# Nanobody mutations against a DUF4476 domain-containing protein

Target, a DUF4476 domain-containing protein: MKKFSILILLMLCPLASFAKGPNCYSWPMNMTLAWMKNENIVDIRKLDESKTKITQLVSEEIKKGVYTQIYNFVFYDTHGNSYQVITKSQASYEECSISDVNKYLISKSQVH

Starting nanobody, numbered sequentially along the chain: EVQLVESGGGVVQPGGSLRLSCAASGFTSIFSDEYWYRQAAGIERELIASIDGLGNANYVDSVKGRFTISRDNSENTMYLQMNSLRAEDTGLYYCAKFDVLLLPPPARSAREGLVWGQGTLVTVSS

Computed backbone of the complex, before any changes:
Amino acid sequence: MKKFSILILLMLCPLASFAKGPNCYSWPMNMTLAWMKNENIVDIRKLDESKTKITQLVSEEIKKGVYTQIYNFVFYDTHGNSYQVITKSQASYEECSISDVNKYLISKSQVH
Amino acid sequence: EVQLVESGGGVVQPGGSLRLSCAASGFTSIFSDEYWYRQAAGIERELIASIDGLGNANYVDSVKGRFTISRDNSENTMYLQMNSLRAEDTGLYYCAKFDVLLLPPPARSAREGLVWGQGTLVTVSS
């Protein structure tokens, strides 16, 4: 008698993998920094990059190998002021800079 | 003043290994992407590997599995470990690092904001 092992059920569940597309935060971040420089929103040389907060909010495959990614960036200057920018761009595992970056300044706040 | 200096190039036999270094100075960002490009004679520079500020690496297919990019932030130095070298890997190897101050207002890629090193020659020959 052949006993069919329950091992087949384990093949249905690669639960450890939440592959959400490529890690492409730096392209939208750098385009945001350039944009803030060019628009005189902040002197980007006064930002404290060690405090920059980066959160990937969305990474959704929209066609084979191409992902729409949305990031939340919070930049801080050396005086504690903050600048929150949401970005939308497209990326692939082969290249992060396959689209323009839409940029939305969400908030600009001062700290006393 | 920003500067990149490559080292570690040389002559190696097919199947051999080399480790390239790229020392960065004067950059104010620790999250900027860093890159390795190579240029064979008569060909445009081609991107072969990249590493982002969080340490995520990307490779073109021709080097994947053979080359490893890494970075030591405490020494501001990026590396390219090249294993299983082939004759077609011969060329001038450049490191590059993004500097947002160089990026023109209408930009289509990160390449437009790169600071370049001088290049280090790798020759794979028997």
């Amino acid at each position: 008698m052949k006993k069919f092992s329950i091992l087949i059920l384990l093949m249905l569940c690669p639960l450890a993998s939440f592959a959400k597309g490529p890690n492409c935060y730096s392209w939208p971040m750098n385009m945001t920094l350039a944009w803030m420089k060019n628009e005189n929103i902040v002197d980007i040389r006064k930002l404290d990059e060690s405090k920059t907060k980066i959160t990937q909010l969305v990474s959704e495959e929209i066609k084979k190998g191409v992902y729409t990614q949305i990031y939340n960036f919070v930049f801080y200057d050396t005086h504690g002021n903050s600048y929150q920018v949401i970005t939308k761009s497209q990326a692939s595992y082969e290249e992060c800079s396959i689209s323009d970056v839409n940029k939305y300044l969400i908030s600009k706040s001062q700290v006393h | 003043e920003v500067q990149l200096v490559e080292s570690g190039g040389g002559v190696v036999q097919p199947g051999g290994s080399l480790r390239l270094s790229c020392a960065a100075s004067g950059f104010t960002s620790i999250f900027s992407d860093e890159y390795w490009y190579r240029q064979a004679a008569g060909i445009e520079r081609e991107l072969i590997a990249s590493i982002d500020g969080l340490g995520n690496a990307n490779y073109v297919d021709s080097v994947k599995g053979r080359f490893t990019i890494s970075r030591d932030n405490s020494e501001n130095t990026m590396y390219l470990q090249m294993n299983s070298l082939r004759a077609e890997d011969t060329g001038l190897y450049y490191c590059a690092k993004f500097d947002v101050l160089l990026l023109p207002p209408p930009a289509r890629s990160a390449r437009e904001g790169l600071v370049w090193g001088q290049g280090t020659l790798v020759t794979v020959s028997s």

All structures and binding effects described here were predicted by computation, and none was measured.

## Round 1: Asn56→Ser and Phe98→Pro

All told, the variant with Asn56→Ser in CDR2 and Phe98→Pro in CDR3 was predicted to bind about as well as the starting nanobody. Ser56 gave up the packing against target Asn23, and Pro98 only grazed target Asn30. Binder Phe27 gained contact with target Ile44 and Arg45, and binder Phe31 with target Tyr25, which may have offset the losses. The starting sequence remained the current lead.

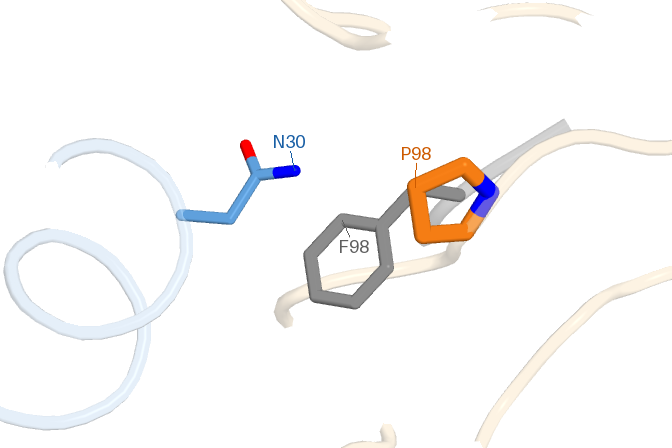
Phe98→Pro beside target Asn30, with the old side chain in gray, the new one in orange and the target in blue. Here and below, any dashes link polar atoms that lie close in one sampled model; the text counts only contacts that most of the models share.

## Round 2: Phe98→Gln and Pro105→Gln

With Phe98→Gln and Pro105→Gln applied in CDR3, predicted binding persisted essentially unchanged. Gln98 still lay against target Asn30, and its amide added a hydrogen bond that a phenyl ring cannot make. Binder position 105 exchanged contact with target Asn38 for Ala34 and Trp35. These interactions brought no net advantage, and neither mutation was kept.

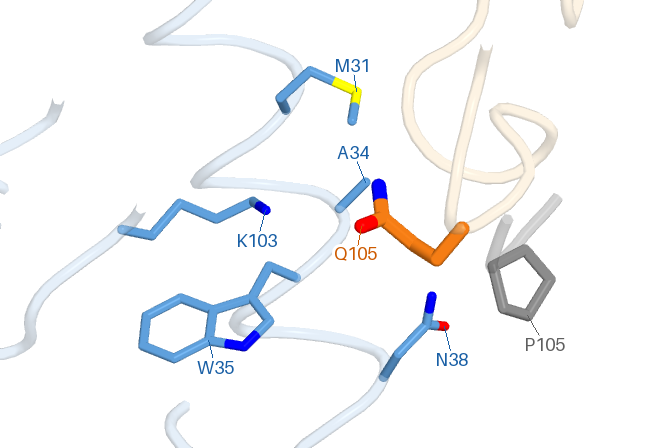
Pro105→Gln with target Met31, Ala34, Trp35, Asn38 and Lys103.

## Round 3: Val100→Trp

Upon Val100→Trp in CDR3, the complex was predicted to form far less readily. Valine had nestled against target Leu33, Ala34 and Ile44, a hydrophobic patch of helical residues. The tryptophan variant could not be placed reliably on the target, so its contacts were unknown. The indole was probably too bulky for this site, and the current lead stood.

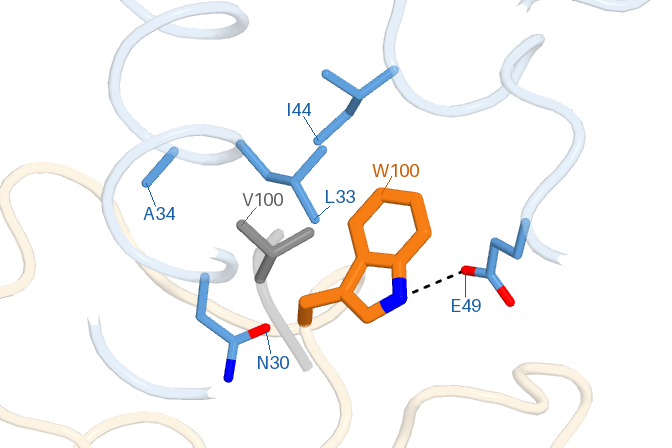
Val100→Trp with target Asn30, Leu33, Ala34, Ile44 and Glu49.

## Round 4: Leu103→Tyr and Arg108→Glu

The CDR3 variant carrying Leu103→Tyr and Arg108→Glu was expected to bind about as well as the current lead and was set aside. Where leucine had made only glancing contacts, Tyr103 rested on target Met31 and Ala34 and formed a backbone hydrogen bond to Lys37. Binder Arg108 had brushed target Trp27, whereas glutamate found no lasting partner. Elsewhere, binder Gly53 lost its hydrogen bond to target Tyr25.

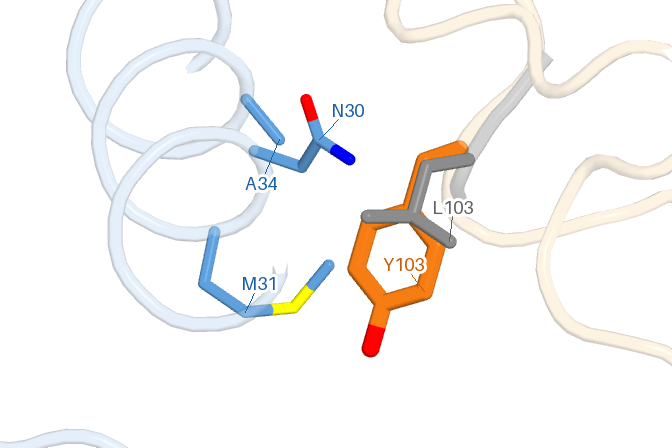
Leu103→Tyr with target Asn30, Met31 and Ala34.

## Round 5: Asp33→Tyr

Overall, the CDR1 variant Asp33→Tyr showed little difference in computed binding. A hydrogen bond to target Ser26 gave way to ring packing against Tyr25 and Ser26, and the nanobody shifted on the target. Binder Tyr35 and Asp52 gained hydrogen bonds while binder Ser29, Gly53 and Leu54 lost them. This looked like an even trade, and the aspartate stayed.

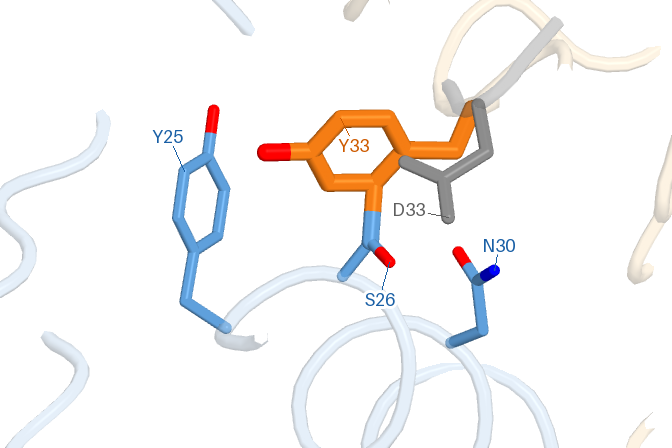
Asp33→Tyr with target Tyr25, Ser26 and Asn30.

## Round 6: Ala110→Tyr

When Ala110→Tyr was applied in CDR3, modelled affinity held about level. Both side chains leaned on target Trp27, and the larger ring recruited no further partner, while the bond from binder Gly53 to target Tyr25 disappeared. A methyl group apparently sufficed here, and the current lead kept alanine.

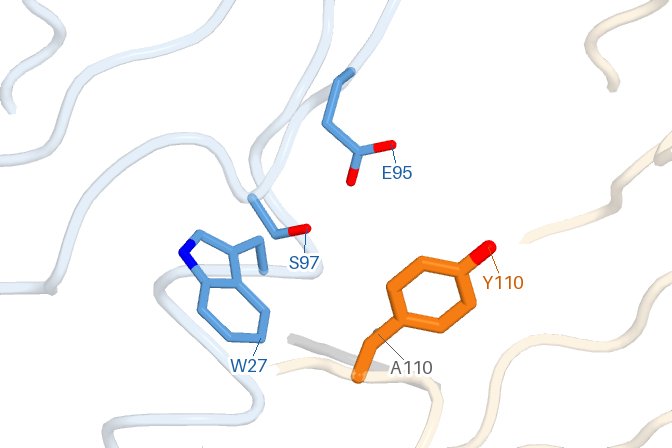
Ala110→Tyr with target Trp27, Glu95 and Ser97.

## Round 7: Ser109→Phe

After Ser109→Phe in CDR3, the complex was expected to form about as readily as before. Like serine, phenylalanine only skimmed target Trp27 and Ser97, so its extra hydrophobic surface seemed to go unused. A salt bridge appeared between binder Arg108 and target Asp100 without changing the outcome, and the mutation was dropped.

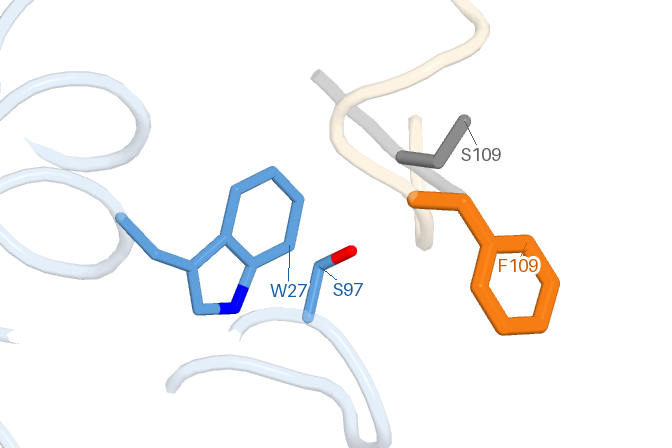
Ser109→Phe with target Trp27 and Ser97.

## Round 8: Asn56→Gln and Asn58→Ile

The CDR2 variant with Asn56→Gln and Asn58→Ile was predicted to bind about as tightly as the current lead. The longer Gln56 kept the packing against target Asn23 and hydrogen-bonded to its backbone and side chain. Binder Asn58 had lacked a stable contact, and isoleucine reached only the edges of target Tyr93 and Cys96. Neither mutation was carried forward.

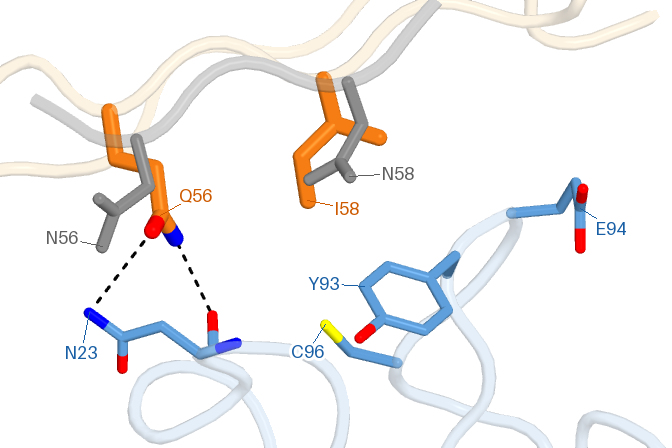
Asn56→Gln and Asn58→Ile with target Asn23, Tyr93, Glu94 and Cys96.

## Round 9: Gly53→Ala

On balance, the CDR2 variant Gly53→Ala was computed to bind much like the current lead. This residue hydrogen-bonded to target Tyr25 through its backbone, and the bond survived the added methyl group. Binder Ser29 lost a hydrogen bond to target Glu49 at no evident cost. Glycine was retained.

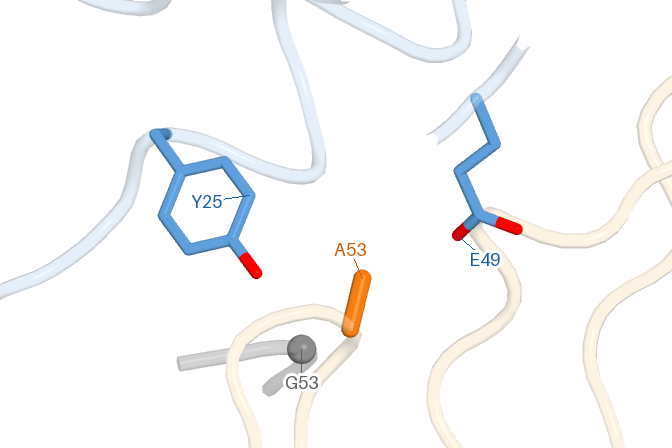
Gly53→Ala with target Tyr25 and Glu49.

## Round 10: Asp52→Gln and Arg108→Gly

With Asp52→Gln in CDR2 and Arg108→Gly in CDR3, predicted binding stayed about the same. Asp52 had simply rested against target Tyr25, whereas glutamine also hydrogen-bonded to the backbone of target Asn23, Tyr25 and Ser26 and to the Ser26 side chain. Binder position 108 remained at the fringe of target Trp27. The new bonds may only have repaid the cost of stripping water from polar groups, and the pair was not adopted.

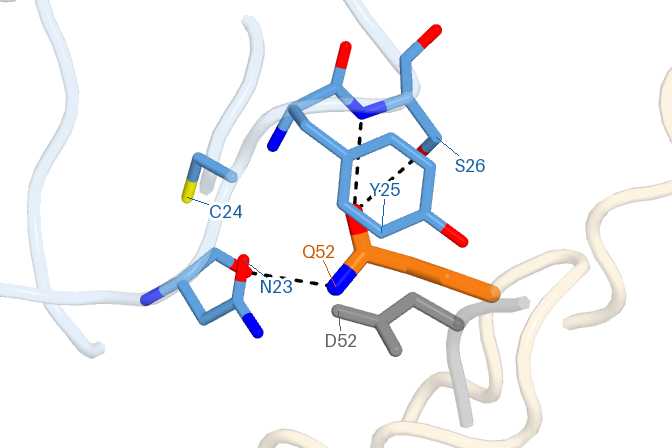
Asp52→Gln with target Asn23, Cys24, Tyr25 and Ser26.

## Round 11: Asn58→Leu

Upon Asn58→Leu in CDR2, the complex was predicted to form more readily, and this variant became the current lead. Asparagine had held no consistent contact, but leucine settled against the target loop of Tyr93, Glu94, Glu95 and Cys96. The binder's framework joined in: Leu47 met target Glu95, while Val60 packed against target Glu94 and the backbone of binder Asp61 hydrogen-bonded to it.

Isoleucine, tried alongside Asn56→Gln in round 8, had scarcely reached this loop. Shape therefore seemed to matter as well as hydrophobicity, perhaps because leucine branches farther from the backbone.

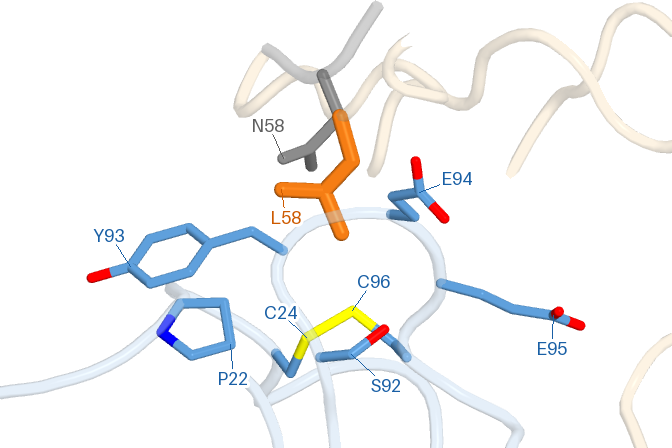
Asn58→Leu with target Pro22, Cys24 and the stretch from Ser92 to Cys96.

## Round 12: Leu58→Phe and Ser109→Trp

The variant with Leu58→Phe in CDR2 and Ser109→Trp in CDR3 was expected to bind far less tightly than the current lead and was discarded. Phe58 failed to hold the target's Tyr93–Cys96 loop, and binder Leu47, Asn56 and Val60 lost their packing too. Trp109 did come to rest on target Ser97. A poor fit of the rigid ring at position 58 seemed the likelier cause, although neither mutation was tested alone.

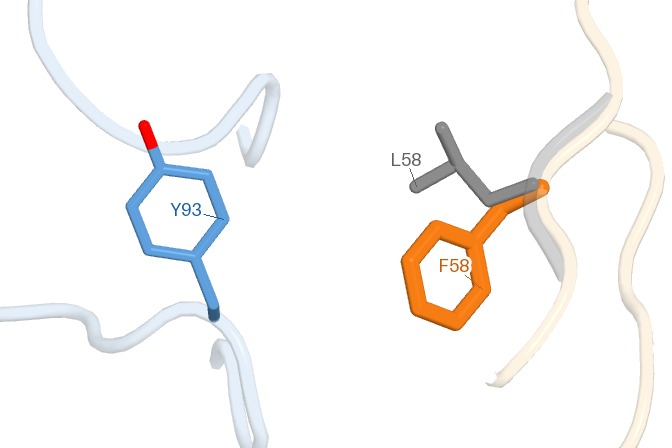
Leu58→Phe with target Tyr93, the old binder superimposed on the new pose.

## Round 13: Ser109→Ala

All told, the CDR3 variant Ser109→Ala had about the same modelled affinity as the current lead, which stood. Alanine kept serine's faint contact with target Trp27 but not with Ser97. Nearby contacts were reshuffled, with binder Leu103 gaining a backbone hydrogen bond to target Lys37 and binder Ala110 losing one to target Ser97. The serine hydroxyl appeared dispensable.

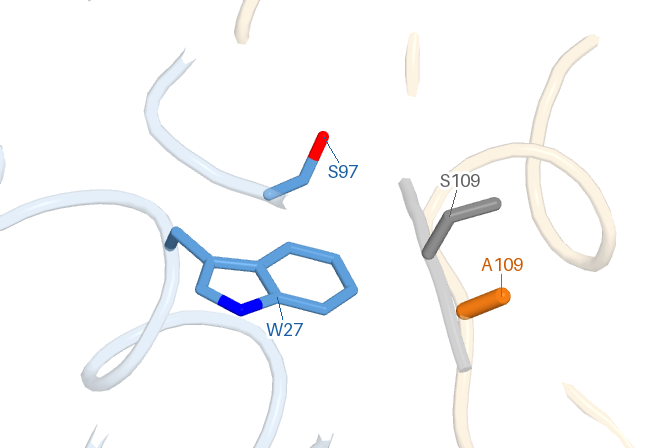
Ser109→Ala with target Trp27 and Ser97.

## Round 14: Arg108→Glu

When Arg108→Glu was applied alone in CDR3, binding was predicted to remain much as it was. In the current lead, arginine formed a salt bridge with target Asp100; reversing the charge left only marginal contact with target Trp27, Met31 and Asp100. Either the bridge contributed little, or new packing of binder Leu101 against target Ile44 and Arg45 compensated. Arginine was kept.

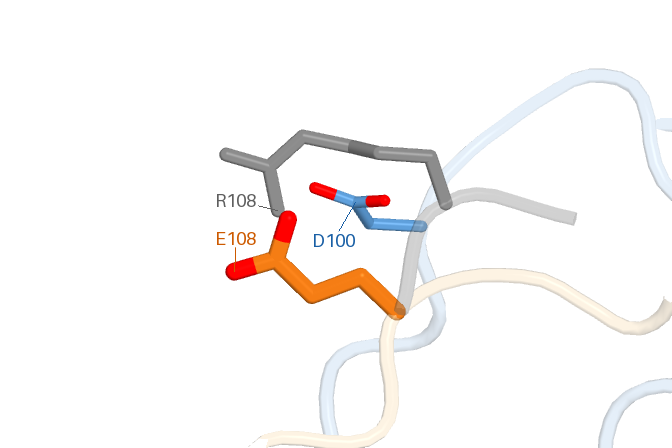
Arg108→Glu with target Asp100.

## Round 15: Gly53→Ser and Ala107→Val

Following Gly53→Ser in CDR2 and Ala107→Val in CDR3, the complex was computed to form less readily, so both were rejected. Ser53 hardly engaged target Tyr25, much like glycine in the current lead. Val107 preserved alanine's contact with target Met31, but binder Leu103 lost its own, and binder Ala110 lost its backbone bond to target Ser97. The branched valine may have unsettled CDR3, though the effect could not be assigned to either mutation.

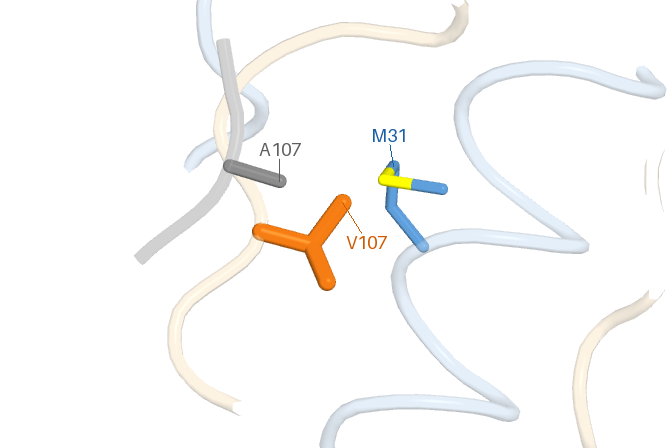
Ala107→Val with target Met31.

## Round 16: Asp52→Thr

The CDR2 variant Asp52→Thr was expected to bind about as well as the current lead. Threonine kept the packing against target Tyr25, added a hydrogen bond to it and also contacted Ser26. As in round 10, richer polar contacts here brought no clear benefit, and the mutation was left behind.

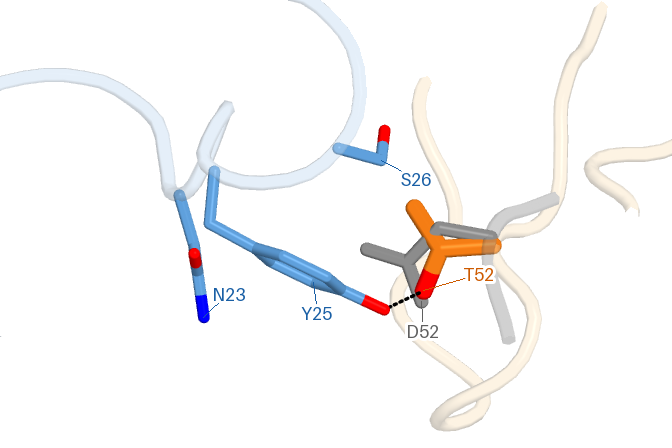
Asp52→Thr with target Asn23, Tyr25 and Ser26.

## Round 17: Tyr59→Lys

Overall, Tyr59→Lys in CDR2 made little difference to predicted binding. Both residues lay at the margin of target Tyr93 and Glu94, and lysine formed no salt bridge with the glutamate. The side chain was probably poorly placed to use the opposite charge. The current lead was unchanged.

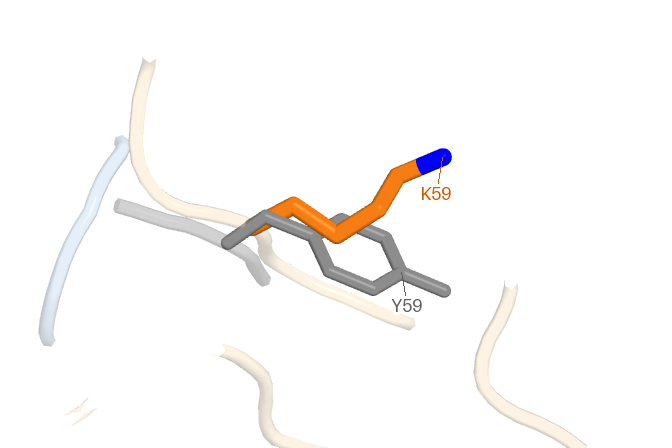
Tyr59→Lys, with no target residue near enough to be drawn.

## Round 18: Val100→Ile

When Val100→Ile was applied in CDR3, binding was predicted to strengthen, and the variant became the current lead. Isoleucine stayed against target Leu33 and Ala34 but no longer packed against Ile44, and binder Leu101 lost its packing with target Lys37. These contacts did not explain the gain. One extra carbon may have filled the hydrophobic site more snugly, where tryptophan had presumably overfilled it.

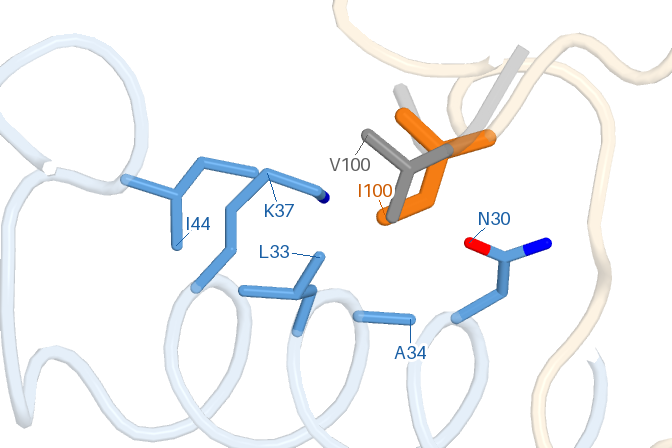
Val100→Ile with target Asn30, Leu33, Ala34, Lys37 and Ile44.

## Round 19: Phe98→Leu and Pro105→Ser

Upon Phe98→Leu and Pro105→Ser in CDR3, the complex was expected to form more readily, and both mutations entered the current lead. Leu98 maintained the contact with target Asn30. Proline had only grazed target Asn38, whereas Ser105 lay against target Trp35. Binder Leu101 also gained a backbone hydrogen bond to target Lys37, and binder Leu103 packed against target Ala34.

A smaller side chain and a freer backbone may have let CDR3 settle along the helix. Glutamines at both positions had given no gain on the starting sequence, however, so removing the ring and the proline was probably not the whole explanation. Neither mutation was isolated.

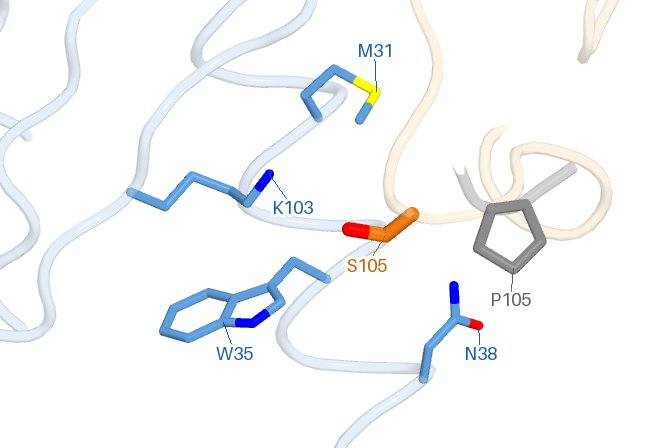
Pro105→Ser with target Met31, Trp35, Asn38 and Lys103.

## The final design

The best design came from round 19 and carried Asn58→Leu, Phe98→Leu, Val100→Ile and Pro105→Ser. It was predicted to bind far better than the starting nanobody, and its interface was modelled with confidence.

Final sequence: EVQLVESGGGVVQPGGSLRLSCAASGFTSIFSDEYWYRQAAGIERELIASIDGLGNALYVDSVKGRFTISRDNSENTMYLQMNSLRAEDTGLYYCAKLDILLLPSPARSAREGLVWGQGTLVTVSS

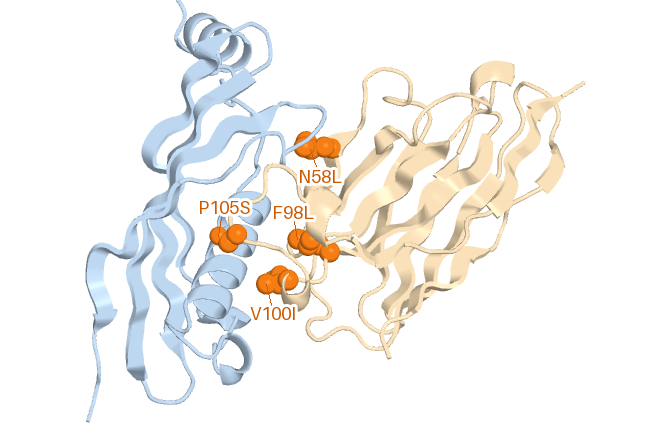
The whole final complex, with the target in pale blue, the binder in pale orange and the side chains that differ from the start as orange spheres.

## What this target wants from a binder

The predictions favored medium-sized aliphatic side chains at two sites. Leucine at binder position 58 engaged the target's Tyr93–Cys96 loop, supported by framework Leu47, Val60 and Asp61. Isoleucine at binder position 100 suited the helical surface of target Asn30, Leu33 and Ala34. Binder Leu98 and Ser105 were favored as a pair, against target Asn30 and Trp35 respectively.

Around these sites, binder Asp33 hydrogen-bonded to target Ser26 and Asn30, binder Asp52 and Leu54 held target Tyr25, and binder Leu103, Ala107 and Ala110 covered target Trp27 and Met31. Variants with extra hydrogen bonds at binder positions 52 and 56, altered charge at 59 and 108, or tyrosine at 33, 103 and 110 offered no clear predicted gain.

The predictions argued most strongly against tryptophan at binder position 100 and against Phe58 combined with Trp109, and they also disfavored Ser53 combined with Val107. At the main packing sites, they favored a close aliphatic fit over aromatic bulk.